Minibinder variants against an archaeal KTSC domain-containing protein

Target sequence: MILVERLAVKSCILRSVGYDAAQKNMEIEFSSGLVFQYAGVPAKIYADLMSSDSVGKYFSEKVRNRFRARKIGA

Starting binder sequence: MSRLERRKRIRIIRVTRLFRRIVRSAGISSPRSLRIASRRLRIVVRAILNSEEEDGGDDEANLAFLLALLQ

Predicted complex (target, then binder):
């Protein structure tokens, strides 16, 4: 398993976001500390998320129900 | 019991266990906060019960999202 560097974000619901362009996997750390991996995420979605005015709102509207998630880590 | 019903039972057990873990670790203990958190669990459970899918890969992420809104 390759570790993905996650960057802290300013959001009420998200703590950090990471992206592996080779695998098209996006890692989402929620404020609870739980980390989920979202599969098949295009690089443009990641770029748009990180440049959005509200990372949490963008995630909720464009990612949450569009890409499959699985829990990773402890 | 049908295969779909059996899978839904497993999915509900998993999200309920995750719910208890999050509530405990986040220190959600006031009656008001517990009522709100329980309502969000019921949203996920209702979605599982209404689902035509056997695979619940998104259930835990949906719960984590809804509980994060309490922060």
């Amino acid at each position: 398993m390759i570790l993905v560097e996650r960057l802290a974000v300013k959001s009420c619901i998200l703590r950090s976001v990471g992206y592996d362009a080779a695998q098209k996997n996006m890692e989402i750390e929620f404020s609870s500390g739980l980390v989920f991996q979202y599969a098949g995420v295009p690089a443009k979605i990641y770029a748009d998320l990180m440049s959005s005015d509200s990372v949490g709102k963008y995630f909720s509207e464009k990612v949450r129900n569009r890409f499959r998630a699985r829990k990773i880590g402890a | 019991m049908s295969r779909l019903e059996r899978r839904k039972r497993i999915r509900i057990i998993r999200v309920t266990r995750l719910f208890r873990r999050i509530v405990r670790s986040a220190g959600i203990s006031s009656p008001r906060s517990l009522r709100i958190a329980s309502r969000r669990l019921r949203i996920v459970v209702r979605a599982i019960l209404n689902s035509e899918e056997e695979d619940g890969g998104d259930d835990e992420a949906n719960l984590a999202f809804l509980l994060a809104l309490l922060q």

All structures and effects on binding described here are computed, and none has been tested experimentally.

Round 1. Is the binder better, worse or tied when its loop residue Ala68 changes to Ser?

Result: Predicted to be worse. Ala68 rests against the target's Ile13, whereas the Ser variant cannot be placed reliably on the target. A hydroxyl probably suits this nonpolar contact poorly. The starting design remains the incumbent, the best so far.

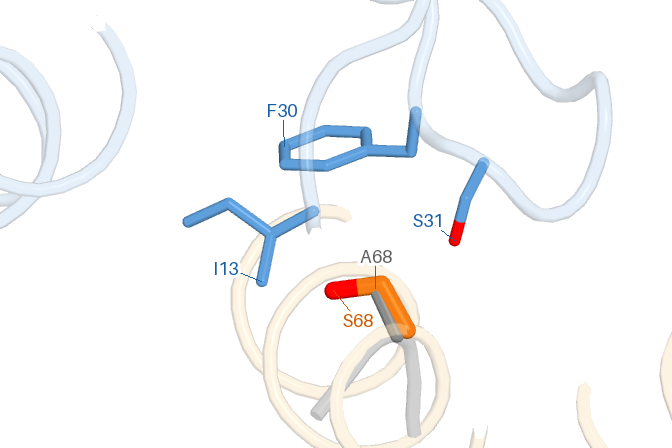
Binder Ala68 to Ser, with the old side chain gray, the new one orange, and target Ile13, Phe30 and Ser31 blue. The close-ups each come from a single predicted structure, whose polar contacts are dashed; a bond that most other predictions lack is treated as absent in the text.

Round 2. What is the effect of Ala61 to Pro, in the binder's third helix?

Result: Negative, by prediction. Ala61 sits against target Phe36, and with Pro the binding arrangement becomes uncertain. Proline lacks a backbone amide hydrogen and may distort the helix.

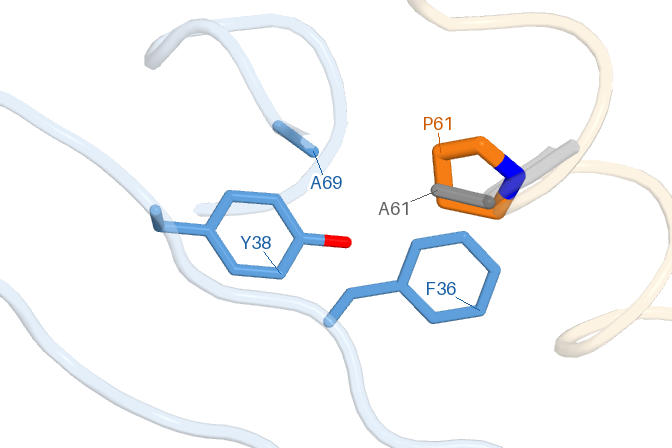
Ala61 to Pro, with target Phe36, Tyr38 and Ala69.

Round 3. What happens to binding with Leu18 to Glu in the first helix and Glu52 to Asp in a loop?

Result: Reduced predicted binding. Leu18 meets target Leu34, while Glu52 has no steady partner, and the variant finds no dependable fit. Charge at a hydrophobic contact is the likelier cause, though neither mutation is tested alone.

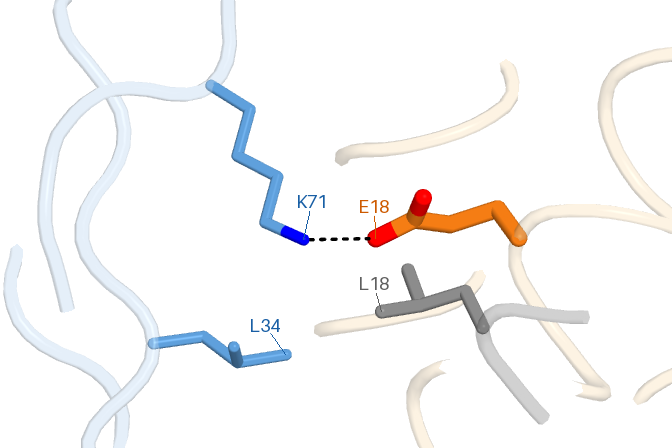
Leu18 to Glu, with target Leu34 and Lys71.

Round 4. Is Gln71 to Asn, at the binder's tail, better, worse or a tie?

Result: A predicted tie, so Gln71 stays. Gln only grazes target Cys12 and Ser31. The shorter Asn hydrogen-bonds to Ser31 and the Cys12 backbone, but these bonds bring no evident advantage.

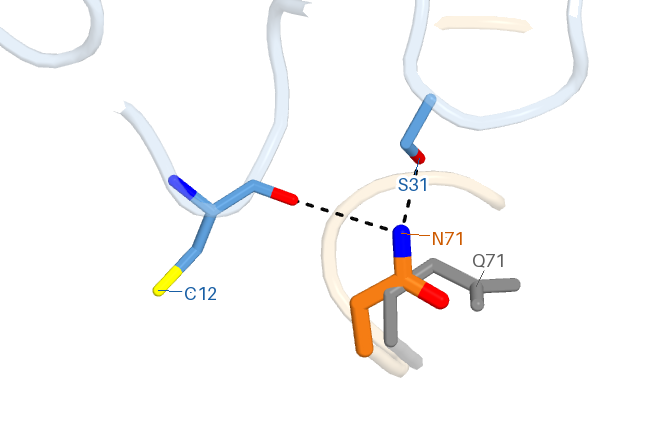
Gln71 to Asn, with target Cys12 and Ser31.

Round 5. What effect do Leu18 to Met and Gln71 to Leu have together?

Result: Negative in the model. The incumbent's contact between Leu18 and target Leu34 gives way to an uncertain placement. Flexible Met may fit less snugly, or Leu71 may suit the polar surroundings of target Ser31 poorly.

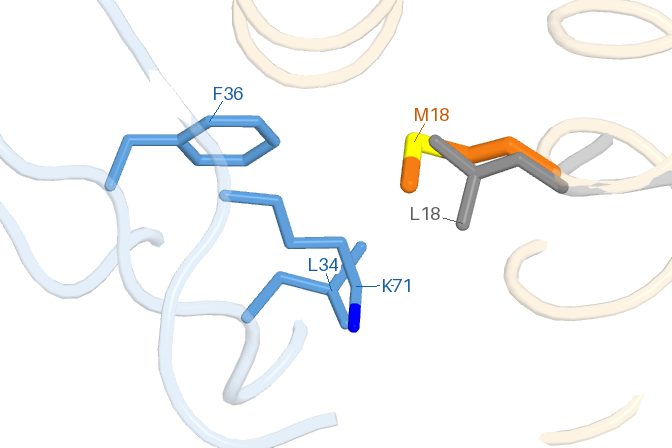
Leu18 to Met, with target Leu34, Phe36 and Lys71.

Round 6. How does binding respond to Leu69 to Gly, in the binder's tail loop?

Result: Enhanced predicted binding, and Gly69 joins the incumbent. Leu69 lies against target Ile13, whereas Gly69 hydrogen-bonds through its backbone to target Ser31. Glycine's flexibility may let the loop settle more comfortably.

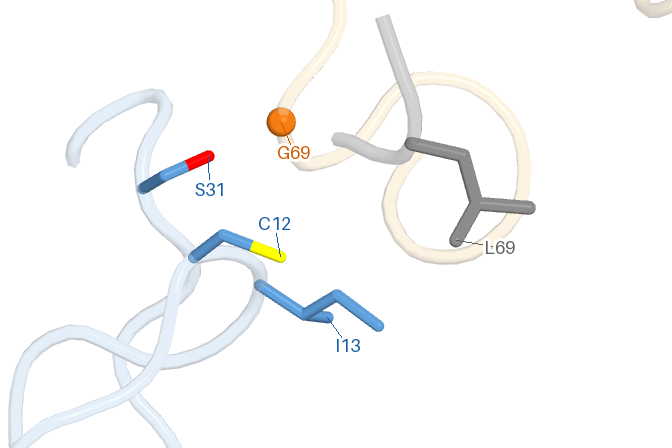
Leu69 to Gly, with target Cys12, Ile13 and Ser31.

Round 7. Does Leu66 to Trp, in the third helix, come out better, worse or tied?

Result: Tied in the prediction, so Leu66 stays. Both side chains only brush target Arg64, suggesting the larger ring has little to grip. Binder Asn62 gains a hydrogen bond to that arginine without clear benefit.

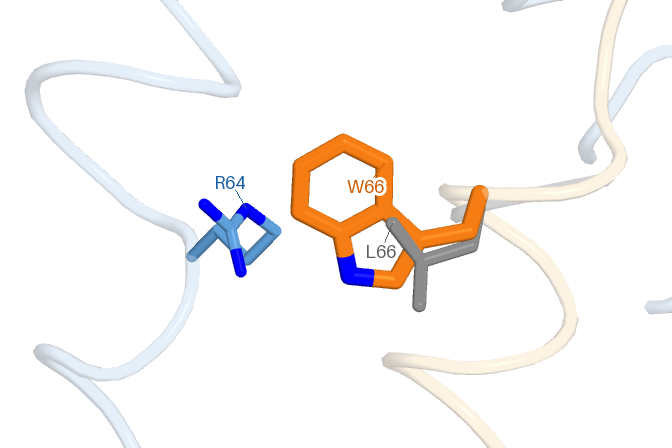
Leu66 to Trp, with target Arg64.

Round 8. What is the effect of Ala26 to Ser in the first helix plus Glu53 to Ser in a loop?

Result: Positive, by prediction, and both are carried forward. Ser26 lightly touches target Ser32, where Ala had no steady contact, while Ser53 gives up a salt bridge to target Arg68. These contacts do not explain the gain, and neither mutation can be credited alone.

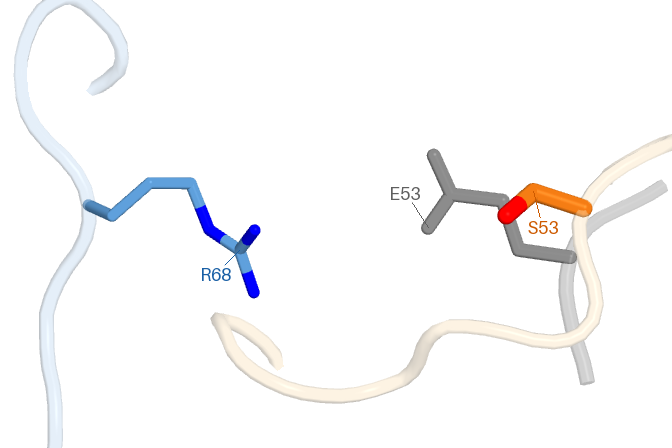
Glu53 to Ser, with target Arg68.

Round 9. What does Ala61 to Asp do to binding?

Result: Greatly reduced predicted binding. The methyl group against target Phe36 becomes a carboxylate, and no convincing complex emerges. Burying a charge against an aromatic ring is probably costly.

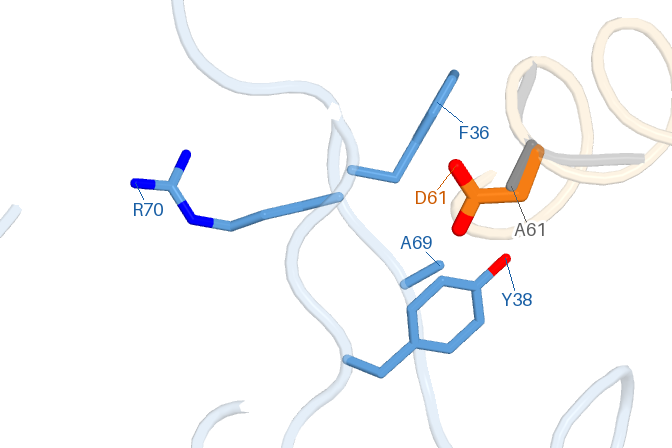
Ala61 to Asp, overlaid on the incumbent's pose, with target Phe36, Tyr38 and Ala69.

Round 10. Is Phe65 to Ile, in the third helix, better, worse or a tie?

Result: Predicted to be far worse. Phe65 nestles among target Ile13, Phe30, Phe59, Ser60 and Arg64, while the Ile variant has no reliable placement. Though hydrophobic, the shorter, branched side chain probably cannot fill the ring's space.

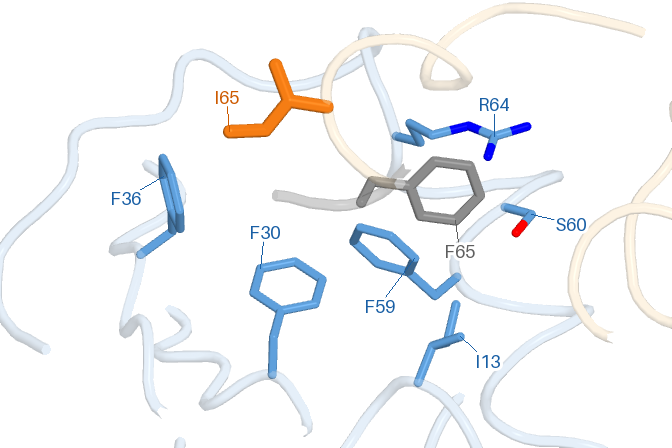
Phe65 to Ile, with target Ile13, Phe30, Phe59 and Arg64.

Round 11. What is the effect of Phe65 to Tyr?

Result: Neutral in the model, so Phe65 stays. Tyr touches the same target residues, suggesting that the ring is what matters and the added hydroxyl is tolerated.

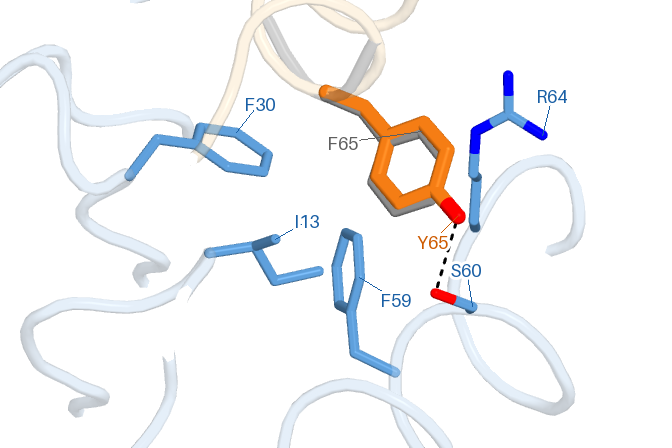
Phe65 to Tyr, with target Ile13, Phe30, Phe59, Ser60 and Arg64.

Round 12. How does Asn62 to Asp, in the third helix, affect binding?

Result: Reduced predicted binding. Both residues only skim target Arg64 and Asn65, so the contacts do not explain the loss. A nearby arginine is evidently no guarantee that an acid will help.

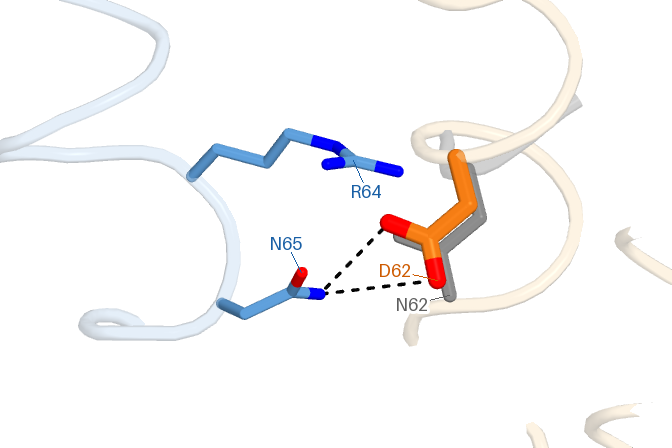
Asn62 to Asp, with target Arg64 and Asn65.

Round 13. Is Glu60 to Val in the third helix, paired with Ala68 to Leu, better, worse or a tie?

Result: Far worse, by prediction. Glu60 lies along target Phe36 and Lys71, and Ala68 against target Ile13, but the variant's position is unresolved. Leu may crowd a tight space and Val may weaken the helix; their effects cannot be separated.

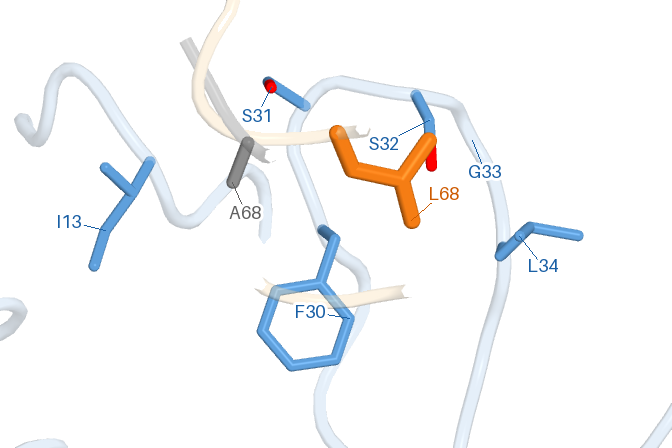
Ala68 to Leu, overlaid on the incumbent's pose, with target Ile13, Phe30 and Ser31.

Round 14. What effect do Ser26 to Thr and Phe65 to Asn have together?

Result: Strongly negative in the model, with no trustworthy binding arrangement. Ser26 only grazes target Ser32, so replacing the well-surrounded Phe65 ring with a small polar amide is the likelier cause, though it is not isolated.

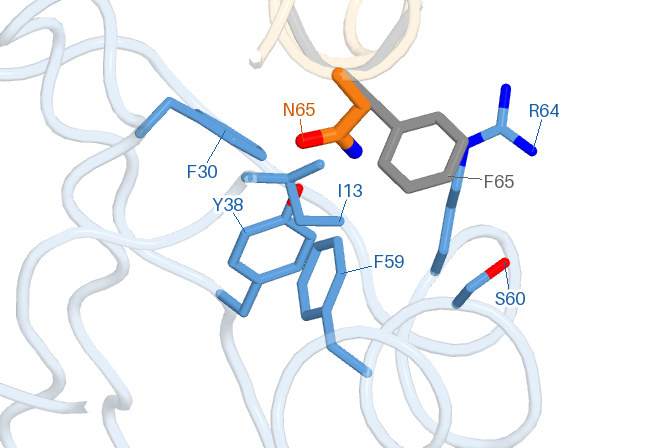
Phe65 to Asn, overlaid on the incumbent's pose, with target Ile13, Phe30 and Phe59.

Round 15. What happens to binding with Phe65 to Ala?

Result: Greatly reduced predicted binding, and the binder's placement is uncertain. Ala favors helices, so the loss probably reflects empty space left among target Ile13, Phe30 and Phe59.

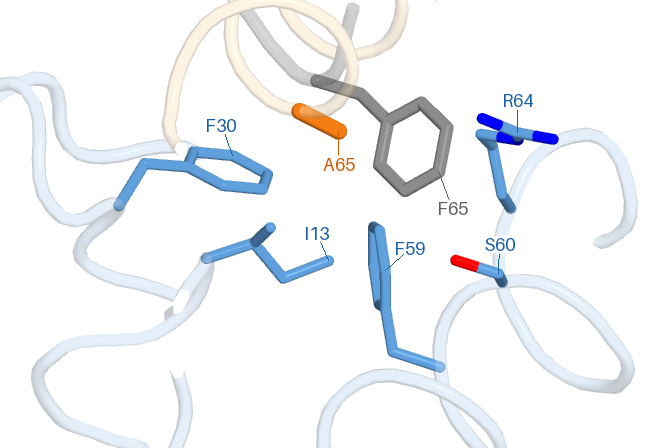
Phe65 to Ala, with target Ile13, Phe30, Phe59, Ser60 and Arg64.

Round 16. Is Asp58 to Asn, in the loop before the third helix, better, worse or a tie?

Result: Predicted to be far better, and Asn58 joins the incumbent. Asp58 forms a salt bridge with target Arg68 and a hydrogen bond to the target's Ala69 backbone. Asn58 instead hydrogen-bonds to the backbone of target Arg64, Phe67 and Ala69 while resting against Arg68 and Ala69. Unlike a carboxylate, an amide can both donate and accept hydrogen bonds, which probably matches this stretch of backbone. Binder Asn62 also gains a hydrogen bond to target Arg64.

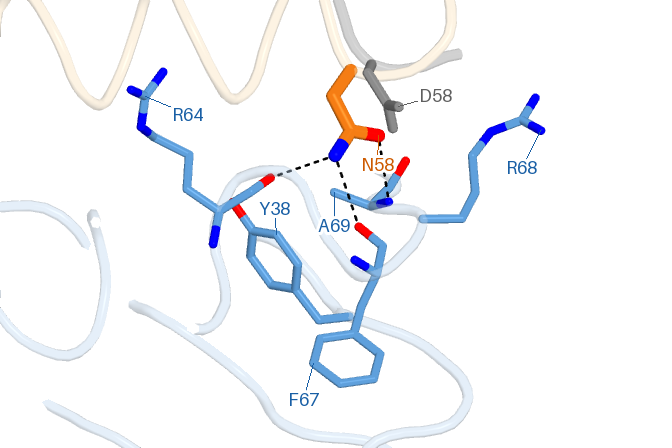
Asp58 to Asn, with target Arg64, Phe67, Arg68 and Ala69.

Round 17. What is the effect of Asn58 to Val with Ala68 to Gly?

Result: Negative, by prediction. Val58 still touches target Arg68 but loses the backbone hydrogen bonds. Gly68 trades firm contact with target Ile13 for glancing contact with Cys12, Ile13 and Ser31. Either loss may matter, even though binder Asn62 now leans on target Arg64 and Gly69 gains a backbone-to-backbone hydrogen bond with target Cys12.

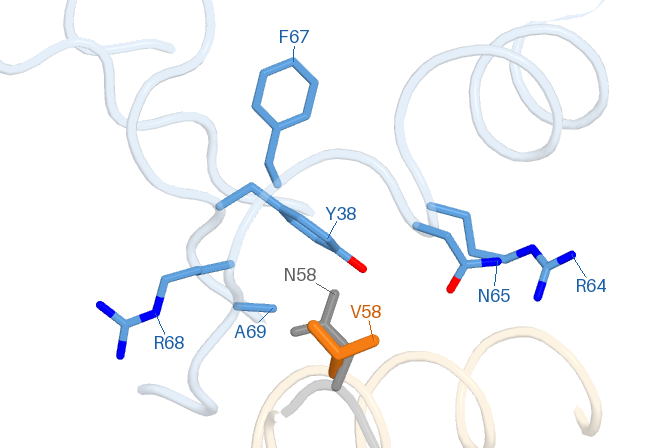
Asn58 to Val, with target Arg64, Phe67, Arg68 and Ala69.

Round 18. How does binding respond to Arg21 to Tyr in the first helix, together with Asn62 to Leu?

Result: Greatly reduced predicted binding. Tyr21 meets target Leu34 and removes a like-charge pairing with target Lys71, but loses a hydrogen bond to the target's Ala74 backbone. Leu62 touches target Arg64 without hydrogen bonding, and binder Asn58 no longer rests against target Ala69. The lost polar contacts may outweigh the new packing, though neither mutation is isolated.

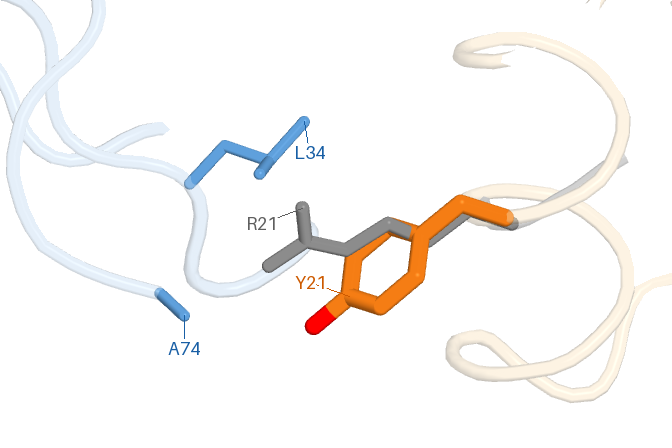
Arg21 to Tyr, with target Leu34 and Ala74.

The best design overall is the incumbent from round 16, carrying Ala26 to Ser, Glu53 to Ser, Asp58 to Asn and Leu69 to Gly. It is predicted to bind far better than the start, with a confidently modeled interface.

Its sequence: MSRLERRKRIRIIRVTRLFRRIVRSSGISSPRSLRIASRRLRIVVRAILNSESEDGGNDEANLAFLLAGLQ

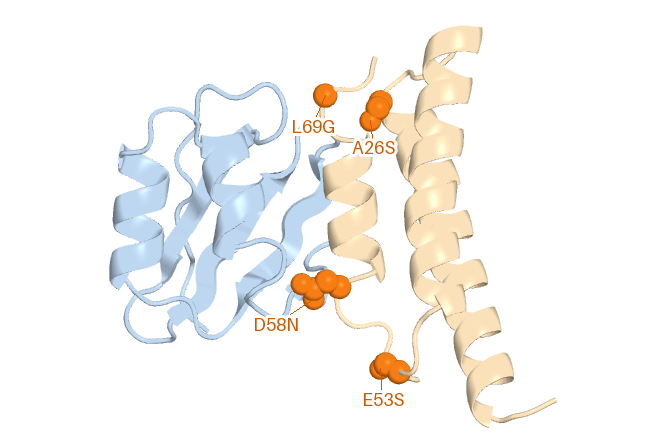
The whole final complex, with the target pale blue, the binder pale orange and side chains that differ from the start as orange spheres.

What does this target want from a binder? The predictions favor an aromatic ring, Phe or Tyr, at binder position 65, set among target Ile13, Phe30 and Phe59. They favor Asn at 58, where it hydrogen-bonds to the target's backbone. Small nonpolar side chains surround the ring: Ala61 against target Phe36, Ala68 against target Ile13, and the untested Ala64 against target Phe30 and Phe36. Gly at 69 and Asn at 62 are also favored, as are serines at 26 and 53 when taken together. Binder Leu18 and Ile22 cover target Leu34, Arg21 reaches target Ala74 and Asp55 pairs with target Arg68, though their individual worth is unknown.

The predictions disfavor a nonaromatic residue at 65, Pro or Asp at 61, Ser at 68, and Asp at 58 or 62, despite the target's nearby arginines. Replacing Leu18, Arg21 or Glu60, or enlarging Ala68, also looks risky, although that evidence comes only from paired mutations.